# Swapping Side Chains in a Nanobody Against Stage V Sporulation Protein S

Target, bacterial stage V sporulation protein S: METLRVSGKSRPNSVAGAIAALLRSQGEVEVQAIGPAAVNQAVKAIAIARGYIAPDNLDLLVKPAFVKLDLESEERTALRFTIKSQPLDS
Starting nanobody, numbered straight along the chain: QVQLVESGGGLVQAGGSLRLSCAASERTFSPFLMGWFRQAPGKEREFVAAIELDGGRTDYADSVKGRFTISRDNNKNTISLQMNSLKPEDTAVYYCAASDVVLVSNRRAGLEHWGQGTQVTVSS

Predicted structure:
Amino acid sequence: METLRVSGKSRPNSVAGAIAALLRSQGEVEVQAIGPAAVNQAVKAIAIARGYIAPDNLDLLVKPAFVKLDLESEERTALRFTIKSQPLDS
Amino acid sequence: QVQLVESGGGLVQAGGSLRLSCAASERTFSPFLMGWFRQAPGKEREFVAAIELDGGRTDYADSVKGRFTISRDNNKNTISLQMNSLKPEDTAVYYCAASDVVLVSNRRAGLEHWGQGTQVTVSS
């Protein structure tokens, strides 16, 4: 499973394109976001990605979780979003 | 529309130095990852160096490690590549690249914006 990390300055449309590409090719992707601004961009990107994959008869499910990242000078709590594609027709 | 503009290329003798710069055209574009790639005639484009603009984490190709230094200038949207101890095999077109995401398993892949390139020629 591929993992994308996003920043609080990442553009949601660009992030959404990366999510959609990996869902099409691998059926799954993880997104990591550190801090509230990055989380906001990640959630917006997930919402936009639904529109990108709908023409392929796909939707997605997301499981958010807390993760601990060990950065050089400090420990940071982050969110990870595990994303899996699913068929639209149900 | 994001545009990346390289500068600082040129002709230099082996053992010499050059400094490349790259700036994003959009003042509000703050890419998470920026980096340098190069392509010699008849070869595939290859990774040179990258820097994450949050936190400053760097990555270098083995062939340039210890000789090249990627850095941020005083402007968050501008990066530089200091190239020292240049060799004829460093001759290539150098491309700036940028992305809003980092692919954690491979920071050298998935770059979405590319500059036009700047020629670096190292003579013997």

Both the structures and the outcomes below are computed, so every verdict is a forecast about binding and not a laboratory measurement.

1. What happens when phenylalanine 29 to threonine is the only swap, in the first binding loop (CDR1)? The mutant is less likely to bind, by the model, and the starting design remains the incumbent. In the incumbent, the nanobody's Phe29 lies against the target's Arg11, a loop residue. Thr29 still touches Arg11, so the contact survives in name. What disappears is the aromatic ring, and a ring can probably cover a charged arginine better than a small polar side chain can. Elsewhere, the nanobody's Arg72 now sits near the target's Lys9, placing two positive charges close together.

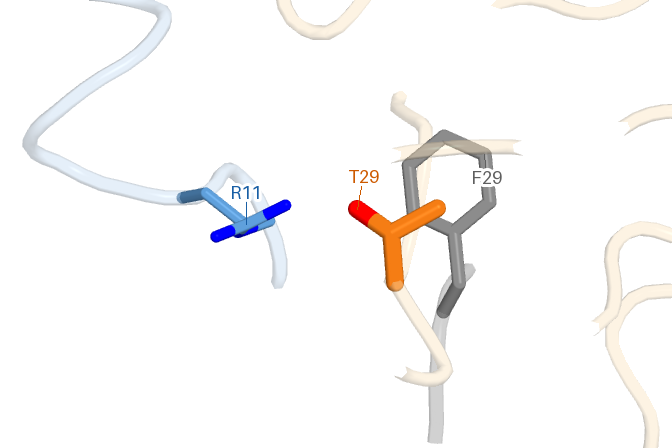
Close-up of phenylalanine 29 to threonine, with the old side chain in gray, the new one in orange and the target's Arg11 in blue. These views use one predicted model apiece and draw its polar contacts as dashes; the description keeps to bonds found in a majority of the models.

2. Can the third binding loop (CDR3) accept aspartate 100 to leucine? The predicted effect is strongly negative, and the incumbent stays. Asp100 is a busy residue. Its backbone hydrogen-bonds to the target's Ser10, while its side chain hydrogen-bonds to Ser14 and to the backbone of Arg11, and also forms a salt bridge with Arg11. With Leu100, the model finds no dependable placement for the residue. The likely reason is that leucine has neither the negative charge nor the hydrogen-bonding groups that this polar patch of the target engages.

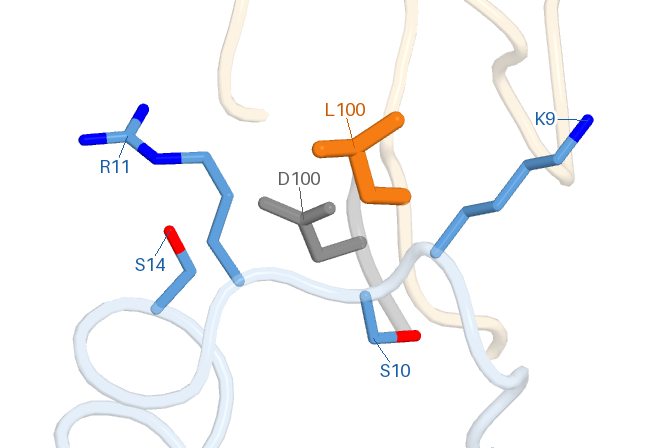
Close-up of aspartate 100 to leucine, with the target's Lys9, Ser10, Arg11 and Ser14.

3. Two residues further along CDR3, what does valine 102 to threonine do? Predicted binding is greatly reduced, so the incumbent is unchanged. Val102 pairs backbone to backbone with the target's Arg5, on a strand. Once threonine is in place, that pairing can no longer be assigned with confidence. Threonine is close to valine in size but carries a polar hydroxyl group, so polarity may be the trouble. The listed contact involves only the backbone, however, and does not by itself explain so large a drop.

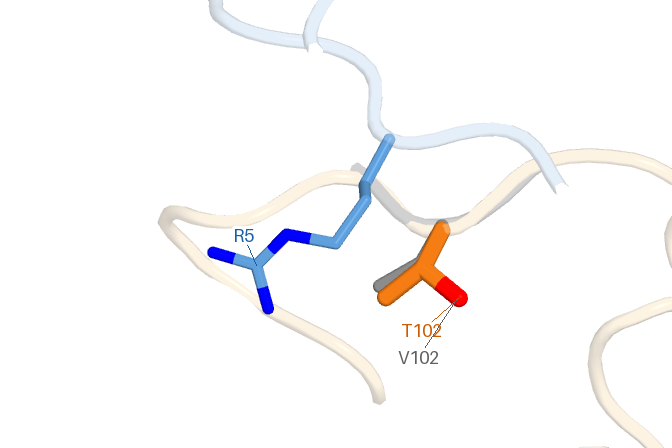
Close-up of valine 102 to threonine, with the target's Arg5.

4. What if three swaps arrive together: proline 31 to leucine and phenylalanine 32 to leucine in CDR1, with leucine 103 to valine in CDR3? This mutant is far less likely to bind, by the model, and is not carried forward. Before the change, Phe32 covers the target's Arg5, Val6 and Ser7, Leu103 rests on Glu2, and Pro31 has no steady contact with the target. Afterwards, none of the three new residues has a trustworthy position. Losing the aromatic ring at 32 may contribute, but the trio cannot be separated here.

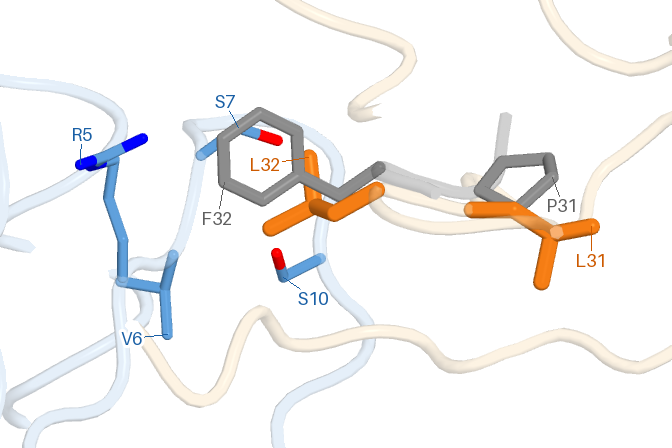
Close-up of proline 31 to leucine and phenylalanine 32 to leucine, with the target's Arg5, Val6, Ser7 and Ser10.

5. How does the middle of CDR3 respond to valine 101 to arginine? The swap is predicted to be very harmful, and the incumbent holds its place. Val101 nestles against two nonpolar target residues, Leu4 on a strand and Val15 on a helix. The model cannot place Arg101 reliably in that setting. A long, positively charged side chain is probably a poor replacement for a compact nonpolar one between greasy neighbours.

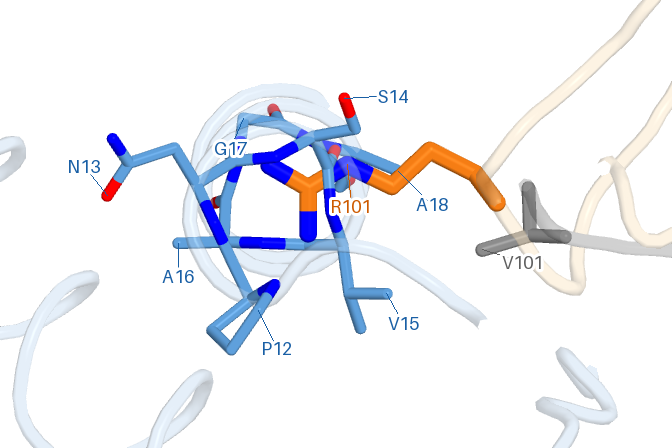
Close-up of valine 101 to arginine, laid onto the earlier design's pose, with the target's Pro12, Asn13, Ser14, Val15, Ala16, Gly17 and Ala18.

6. Back in CDR1, does phenylalanine 29 to glutamine suit the neighbourhood of the target's Arg11? Predicted binding is reduced, and the incumbent carries on. Gln29 still reaches Arg11, and the nanobody's Glu52, in the second binding loop (CDR2), even gains a salt bridge with the target's Arg5. That apparent bonus does not rescue the mutant. Like threonine at the same position, glutamine is polar and has no aromatic ring, which is the simplest inference for the loss.

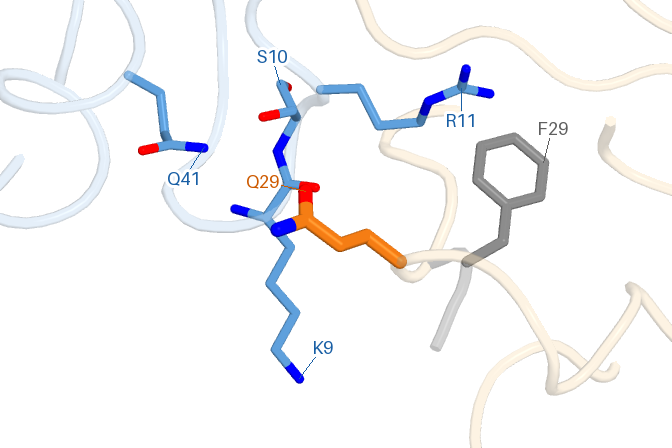
Close-up of phenylalanine 29 to glutamine, with the target's Lys9, Ser10, Arg11 and Gln41.

7. What does phenylalanine 32 to valine, made alone, reveal about that CDR1 position? By the model, the mutant is much less likely to bind, and the incumbent remains. Phe32 covers the target's Arg5, Val6 and Ser7. Val32 manages only slight contact with Ser7 and Ser10, and the nanobody's Val101 also loses its hold on the target's Leu4. Valine is nonpolar too, so greasiness alone seems insufficient; the smaller side chain probably leaves too much of the surface uncovered.

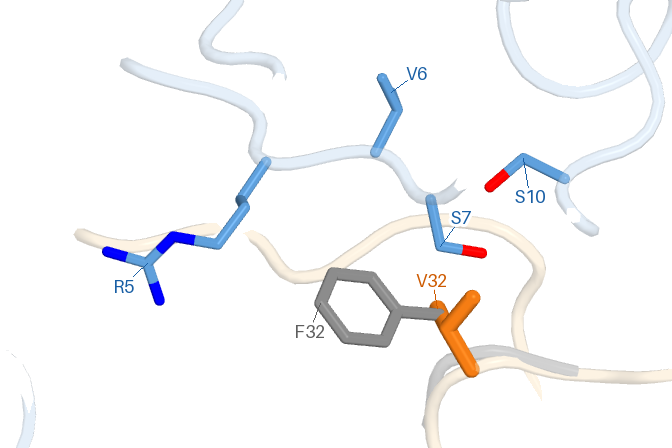
Close-up of phenylalanine 32 to valine, with the target's Arg5, Val6, Ser7 and Ser10.

8. Can phenylalanine 29 to tyrosine, aspartate 100 to asparagine and leucine 103 to methionine work as a set? The predicted effect is heavily negative, and the incumbent is kept. The original residues meet Arg11 (through Phe29), the Ser10, Arg11 and Ser14 cluster (through Asp100) and Glu2 (through Leu103). In the mutant, all three positions become uncertain. Asparagine is similar in size to aspartate but has no charge, so it cannot form the salt bridge with Arg11. That is a plausible part of the loss, though the set does not show which swap matters most.

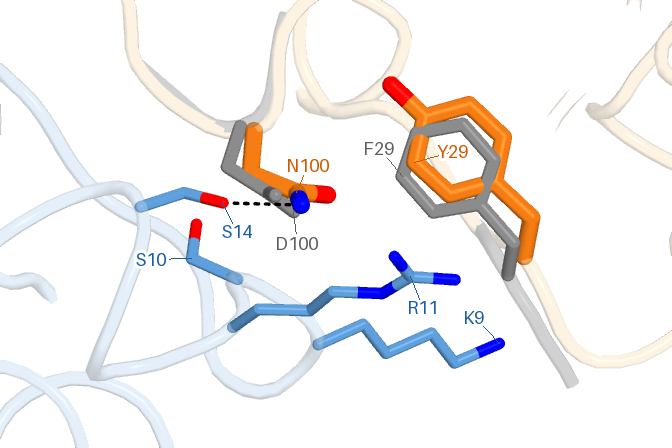
Close-up of phenylalanine 29 to tyrosine and aspartate 100 to asparagine, with the target's Lys9, Ser10, Arg11 and Ser14.

9. How do phenylalanine 29 to methionine, phenylalanine 32 to methionine and leucine 103 to glutamate fare together? They are predicted to be very harmful, and the incumbent does not change. The two phenylalanines normally cover Arg11 and the Arg5 to Ser7 stretch of the target, while Leu103 lies on Glu2. None of the replacements settles into a position the model trusts. The set removes two aromatic rings and brings a negative charge towards the target's negative Glu2; either could hurt, and the bundle cannot say how much each does.

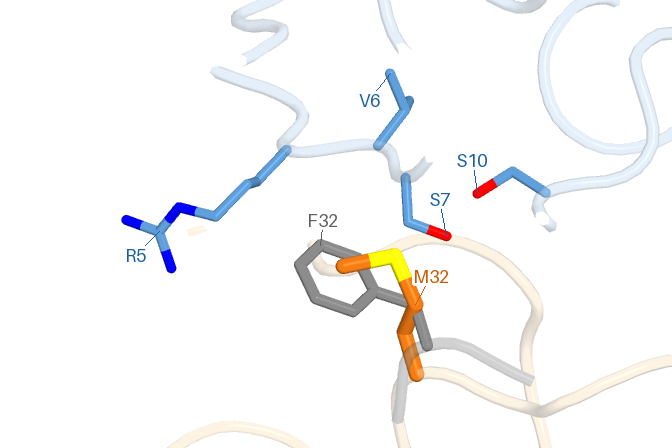
Close-up of phenylalanine 32 to methionine, with the target's Arg5, Val6, Ser7 and Ser10.

10. What follows from phenylalanine 32 to methionine in CDR1 joined by leucine 103 to threonine and valine 104 to alanine in CDR3? Predicted binding falls sharply, leaving the incumbent in place. Val104 starts with a backbone-to-backbone hydrogen bond to the target's Thr3 and also touches Thr3 and Arg5. In the mutant, its replacement and the other two new residues all lack a reliable placement. Each new side chain gives up an aromatic ring or some nonpolar bulk, which may weaken the fit, but no single swap can be blamed.

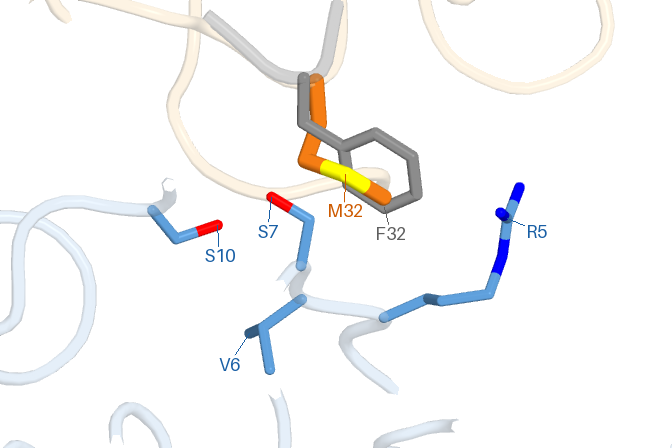
Close-up of phenylalanine 32 to methionine, with the target's Arg5, Val6, Ser7 and Ser10.

11. Does phenylalanine 32 to tyrosine change the picture at this position? Predicted binding is essentially unchanged, and the incumbent is retained. Tyr32 still covers the target's Arg5, Val6 and Ser7, which fits the idea that an aromatic ring is what this spot needs. Around it, the partners shift: the nanobody's Glu26 gains a salt bridge with the target's Arg11, while its His113 loses a hydrogen bond to that same arginine.

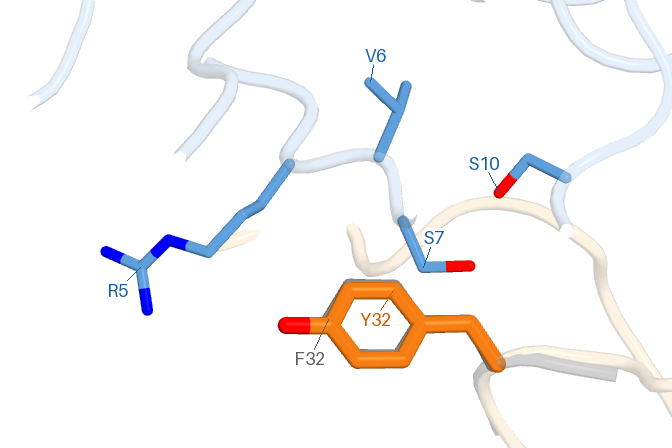
Close-up of phenylalanine 32 to tyrosine, with the target's Arg5, Val6, Ser7 and Ser10.

12. Near the end of CDR3, what comes of histidine 113 to valine? The mutant is more likely to bind, by the model, and becomes the new incumbent. His113 hydrogen-bonds to the target's Arg11, whereas Val113 only grazes it, so the gain comes despite a lost bond. The nanobody's Arg57 also no longer sits close to the target's Arg5. Easing that clash of like charges might help, but the contacts do not settle the reason.

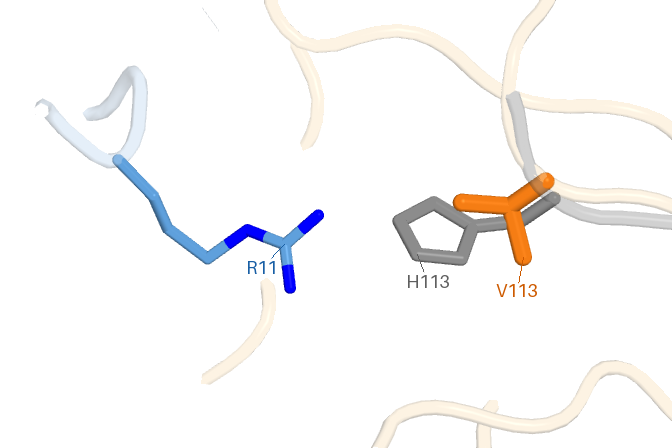
Close-up of histidine 113 to valine, with the target's Arg11.

13. With Val113 now in the incumbent, can CDR3 take aspartate 100 to asparagine, valine 101 to leucine and leucine 103 to arginine at once? The mutant is far less likely to bind, by the model, so the incumbent stands. Asp100 again serves the target's Ser10, Arg11 and Ser14, Val101 touches Leu4 and Val15, and Leu103 rests on Glu2. All three replacements lose a dependable position. The missing negative charge at 100 is a reasonable suspect, but leucine 101 and arginine 103 cannot be judged separately.

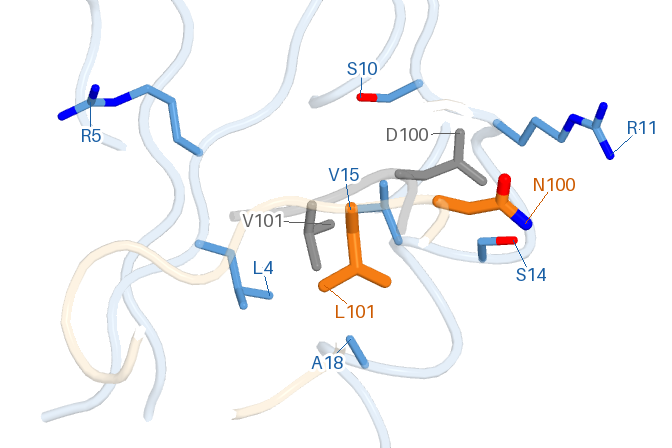
Close-up of aspartate 100 to asparagine and valine 101 to leucine, with the target's Leu4, Arg5, Ser10, Arg11, Ser14, Val15 and Ala18.

14. What does one swap in each binding loop do: phenylalanine 29 to tyrosine in CDR1, leucine 53 to histidine in CDR2 and valine 102 to leucine in CDR3? Predicted binding is improved, and this mutant takes over as the incumbent. Tyr29 keeps both an aromatic ring and the contact with the target's Arg11. Leu102 preserves the backbone pairing with Arg5 and remains nonpolar. His53 loses the steady contact that Leu53 had with Lys9. The group may do well because its CDR1 and CDR3 swaps conserve side-chain character, but the gain belongs to all three together.

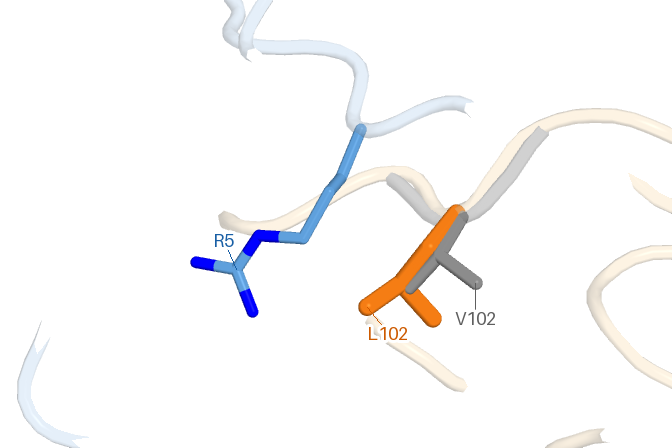
Close-up of valine 102 to leucine, with the target's Arg5.

15. Is serine 30 to threonine, a small step in CDR1, tolerated? The swap is predicted to be harmful, and the incumbent stays as it is. Ser30 touches the target's Lys9, and Thr30 does the same. Both side chains are small and polar, differing by little more than one extra carbon. The contacts offer no explanation for the decline.

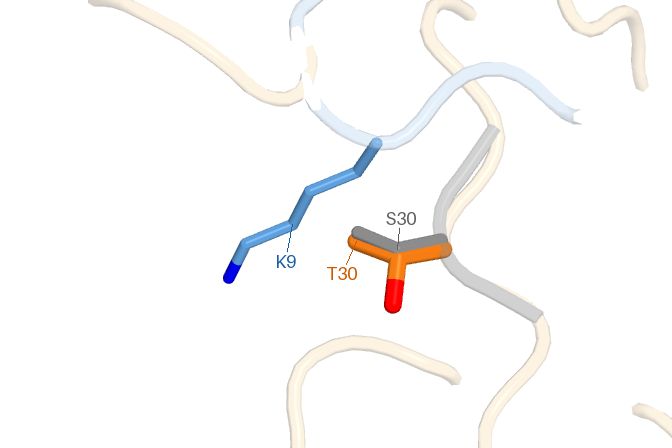
Close-up of serine 30 to threonine, with the target's Lys9.

16. How does the incumbent handle serine 30 to glycine, aspartate 100 to leucine and leucine 103 to isoleucine? The predicted effect is strongly negative, and nothing is carried forward. Here Asp100 still hydrogen-bonds to Ser10, Arg11 and Ser14, though its salt bridge with Arg11 is no longer listed. Ser30 rests on Lys9 and Leu103 on Glu2. The model loses confidence in all three positions. Leucine cannot replace the side-chain hydrogen bonds of Asp100, which probably counts, but the shares of glycine 30 and isoleucine 103 stay unknown.

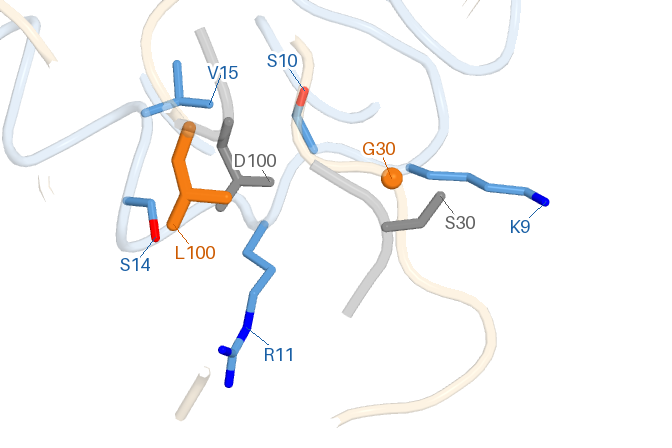
Close-up of serine 30 to glycine and aspartate 100 to leucine, laid onto the earlier design's pose, with the target's Lys9, Ser10, Arg11, Ser14 and Val15.

17. What if serine 30 to leucine puts a larger, nonpolar side chain beside the target's Lys9? The swap is predicted to be harmless, with no meaningful gain, so the incumbent keeps its serine. Leu30 still touches Lys9. Since threonine does worse here and the bulkier leucine does not, neither size nor polarity gives a simple rule, and the contacts do not resolve the matter.

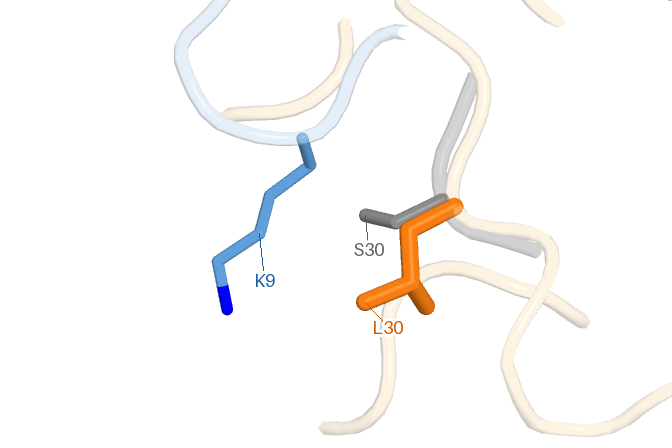
Close-up of serine 30 to leucine, with the target's Lys9.

18. Can polar, uncharged side chains serve at three places at once, through phenylalanine 32 to glutamine, arginine 57 to asparagine and valine 104 to glutamine? Predicted binding is greatly reduced, and the incumbent remains. Phe32 covers Arg5, Val6 and Ser7, and Val104 pairs with Thr3. In this incumbent, Arg57, from CDR2, forms a salt bridge with the target's Glu72, despite lying near the positive Arg5. None of the new residues is placed with confidence. Losing the ring at 32 and the charge at 57 may both matter, but the bundle does not divide the cost.

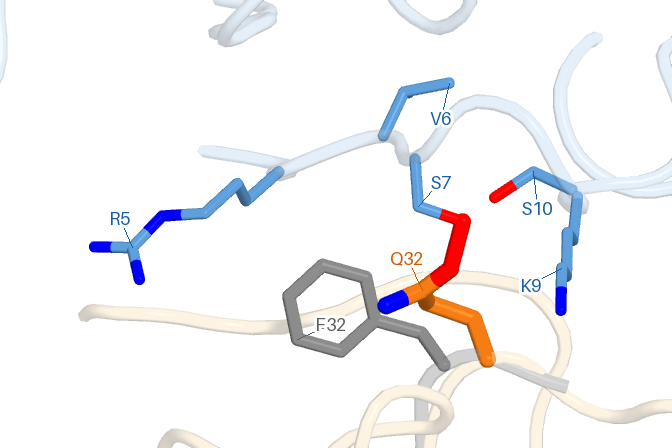
Close-up of phenylalanine 32 to glutamine, with the target's Arg5, Val6, Ser7, Lys9 and Ser10.

19. What do leucine 102 to aspartate, arginine 107 to lysine and glutamate 112 to aspartate do together in CDR3? The mutant is far less likely to bind, by the model, and the incumbent is kept. Yet the contacts hardly move. Asp102 keeps its backbone pairing with the target's Arg5, Lys107 remains a positive charge near that arginine, and Asp112 still only brushes Ser14. Leu103 even gains contact with Leu4. Putting a charge where a nonpolar side chain sat at 102 may be costly, but the contacts do not show it, and the swaps were not tried singly.

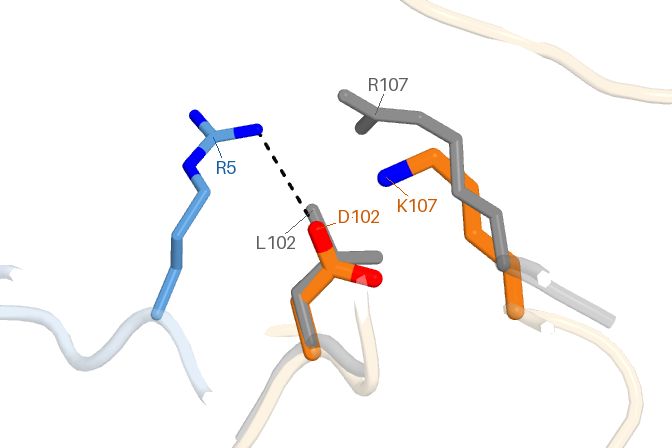
Close-up of leucine 102 to aspartate and arginine 107 to lysine, with the target's Arg5.

The overall best is the incumbent from the fourteenth trial. It carries phenylalanine 29 to tyrosine, leucine 53 to histidine, valine 102 to leucine and histidine 113 to valine, and by the model it is much more likely to bind than the starting design.

Best design: QVQLVESGGGLVQAGGSLRLSCAASERTYSPFLMGWFRQAPGKEREFVAAIEHDGGRTDYADSVKGRFTISRDNNKNTISLQMNSLKPEDTAVYYCAASDVLLVSNRRAGLEVWGQGTQVTVSS

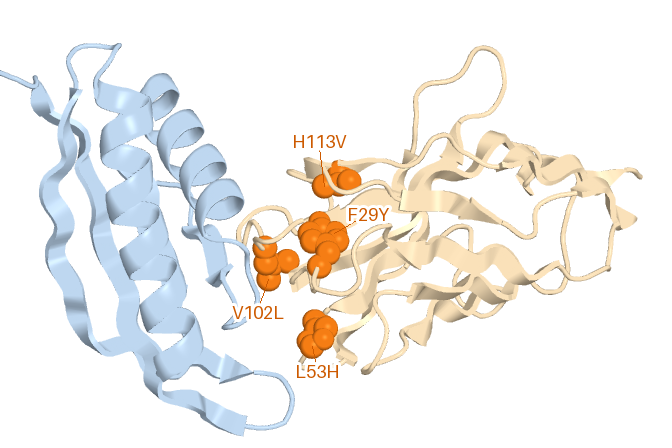
The whole final complex, with the target in pale blue, the binder in pale orange and the side chains that differ from the start shown as orange spheres.

What does this target want from a binder? The predictions favor an aromatic residue at nanobody position 32, over the target's Arg5, Val6 and Ser7. Phenylalanine and tyrosine score alike there, valine alone is very harmful, and leucine, methionine and glutamine appear only in failing sets. Position 29, against Arg11, also seems to favor a ring: threonine and glutamine each do worse alone, while tyrosine belongs to one improved set and one poor one.

At position 100, aspartate looks hard to replace beside Ser10, Arg11 and Ser14. Leucine fails alone, and asparagine fails in both sets that include it, so keeping the negative charge is the safer choice. Position 101 favors a compact nonpolar side chain against Leu4 and Val15, and arginine is a clear one to avoid. At 102, nonpolar side chains fare best beside Arg5: threonine is very harmful alone, leucine is part of an improved set, and aspartate is part of a failing one.

Other lessons are softer. Leucine 103, valine 104 and arginine 57 were changed only in sets that did badly, so keeping them is prudent but not proven necessary. At position 30, serine and leucine are predicted to be equals and threonine worse, for no visible reason. Valine at 113 is favored over histidine even though it gives up a hydrogen bond, a reminder that counting contacts does not by itself predict the outcome.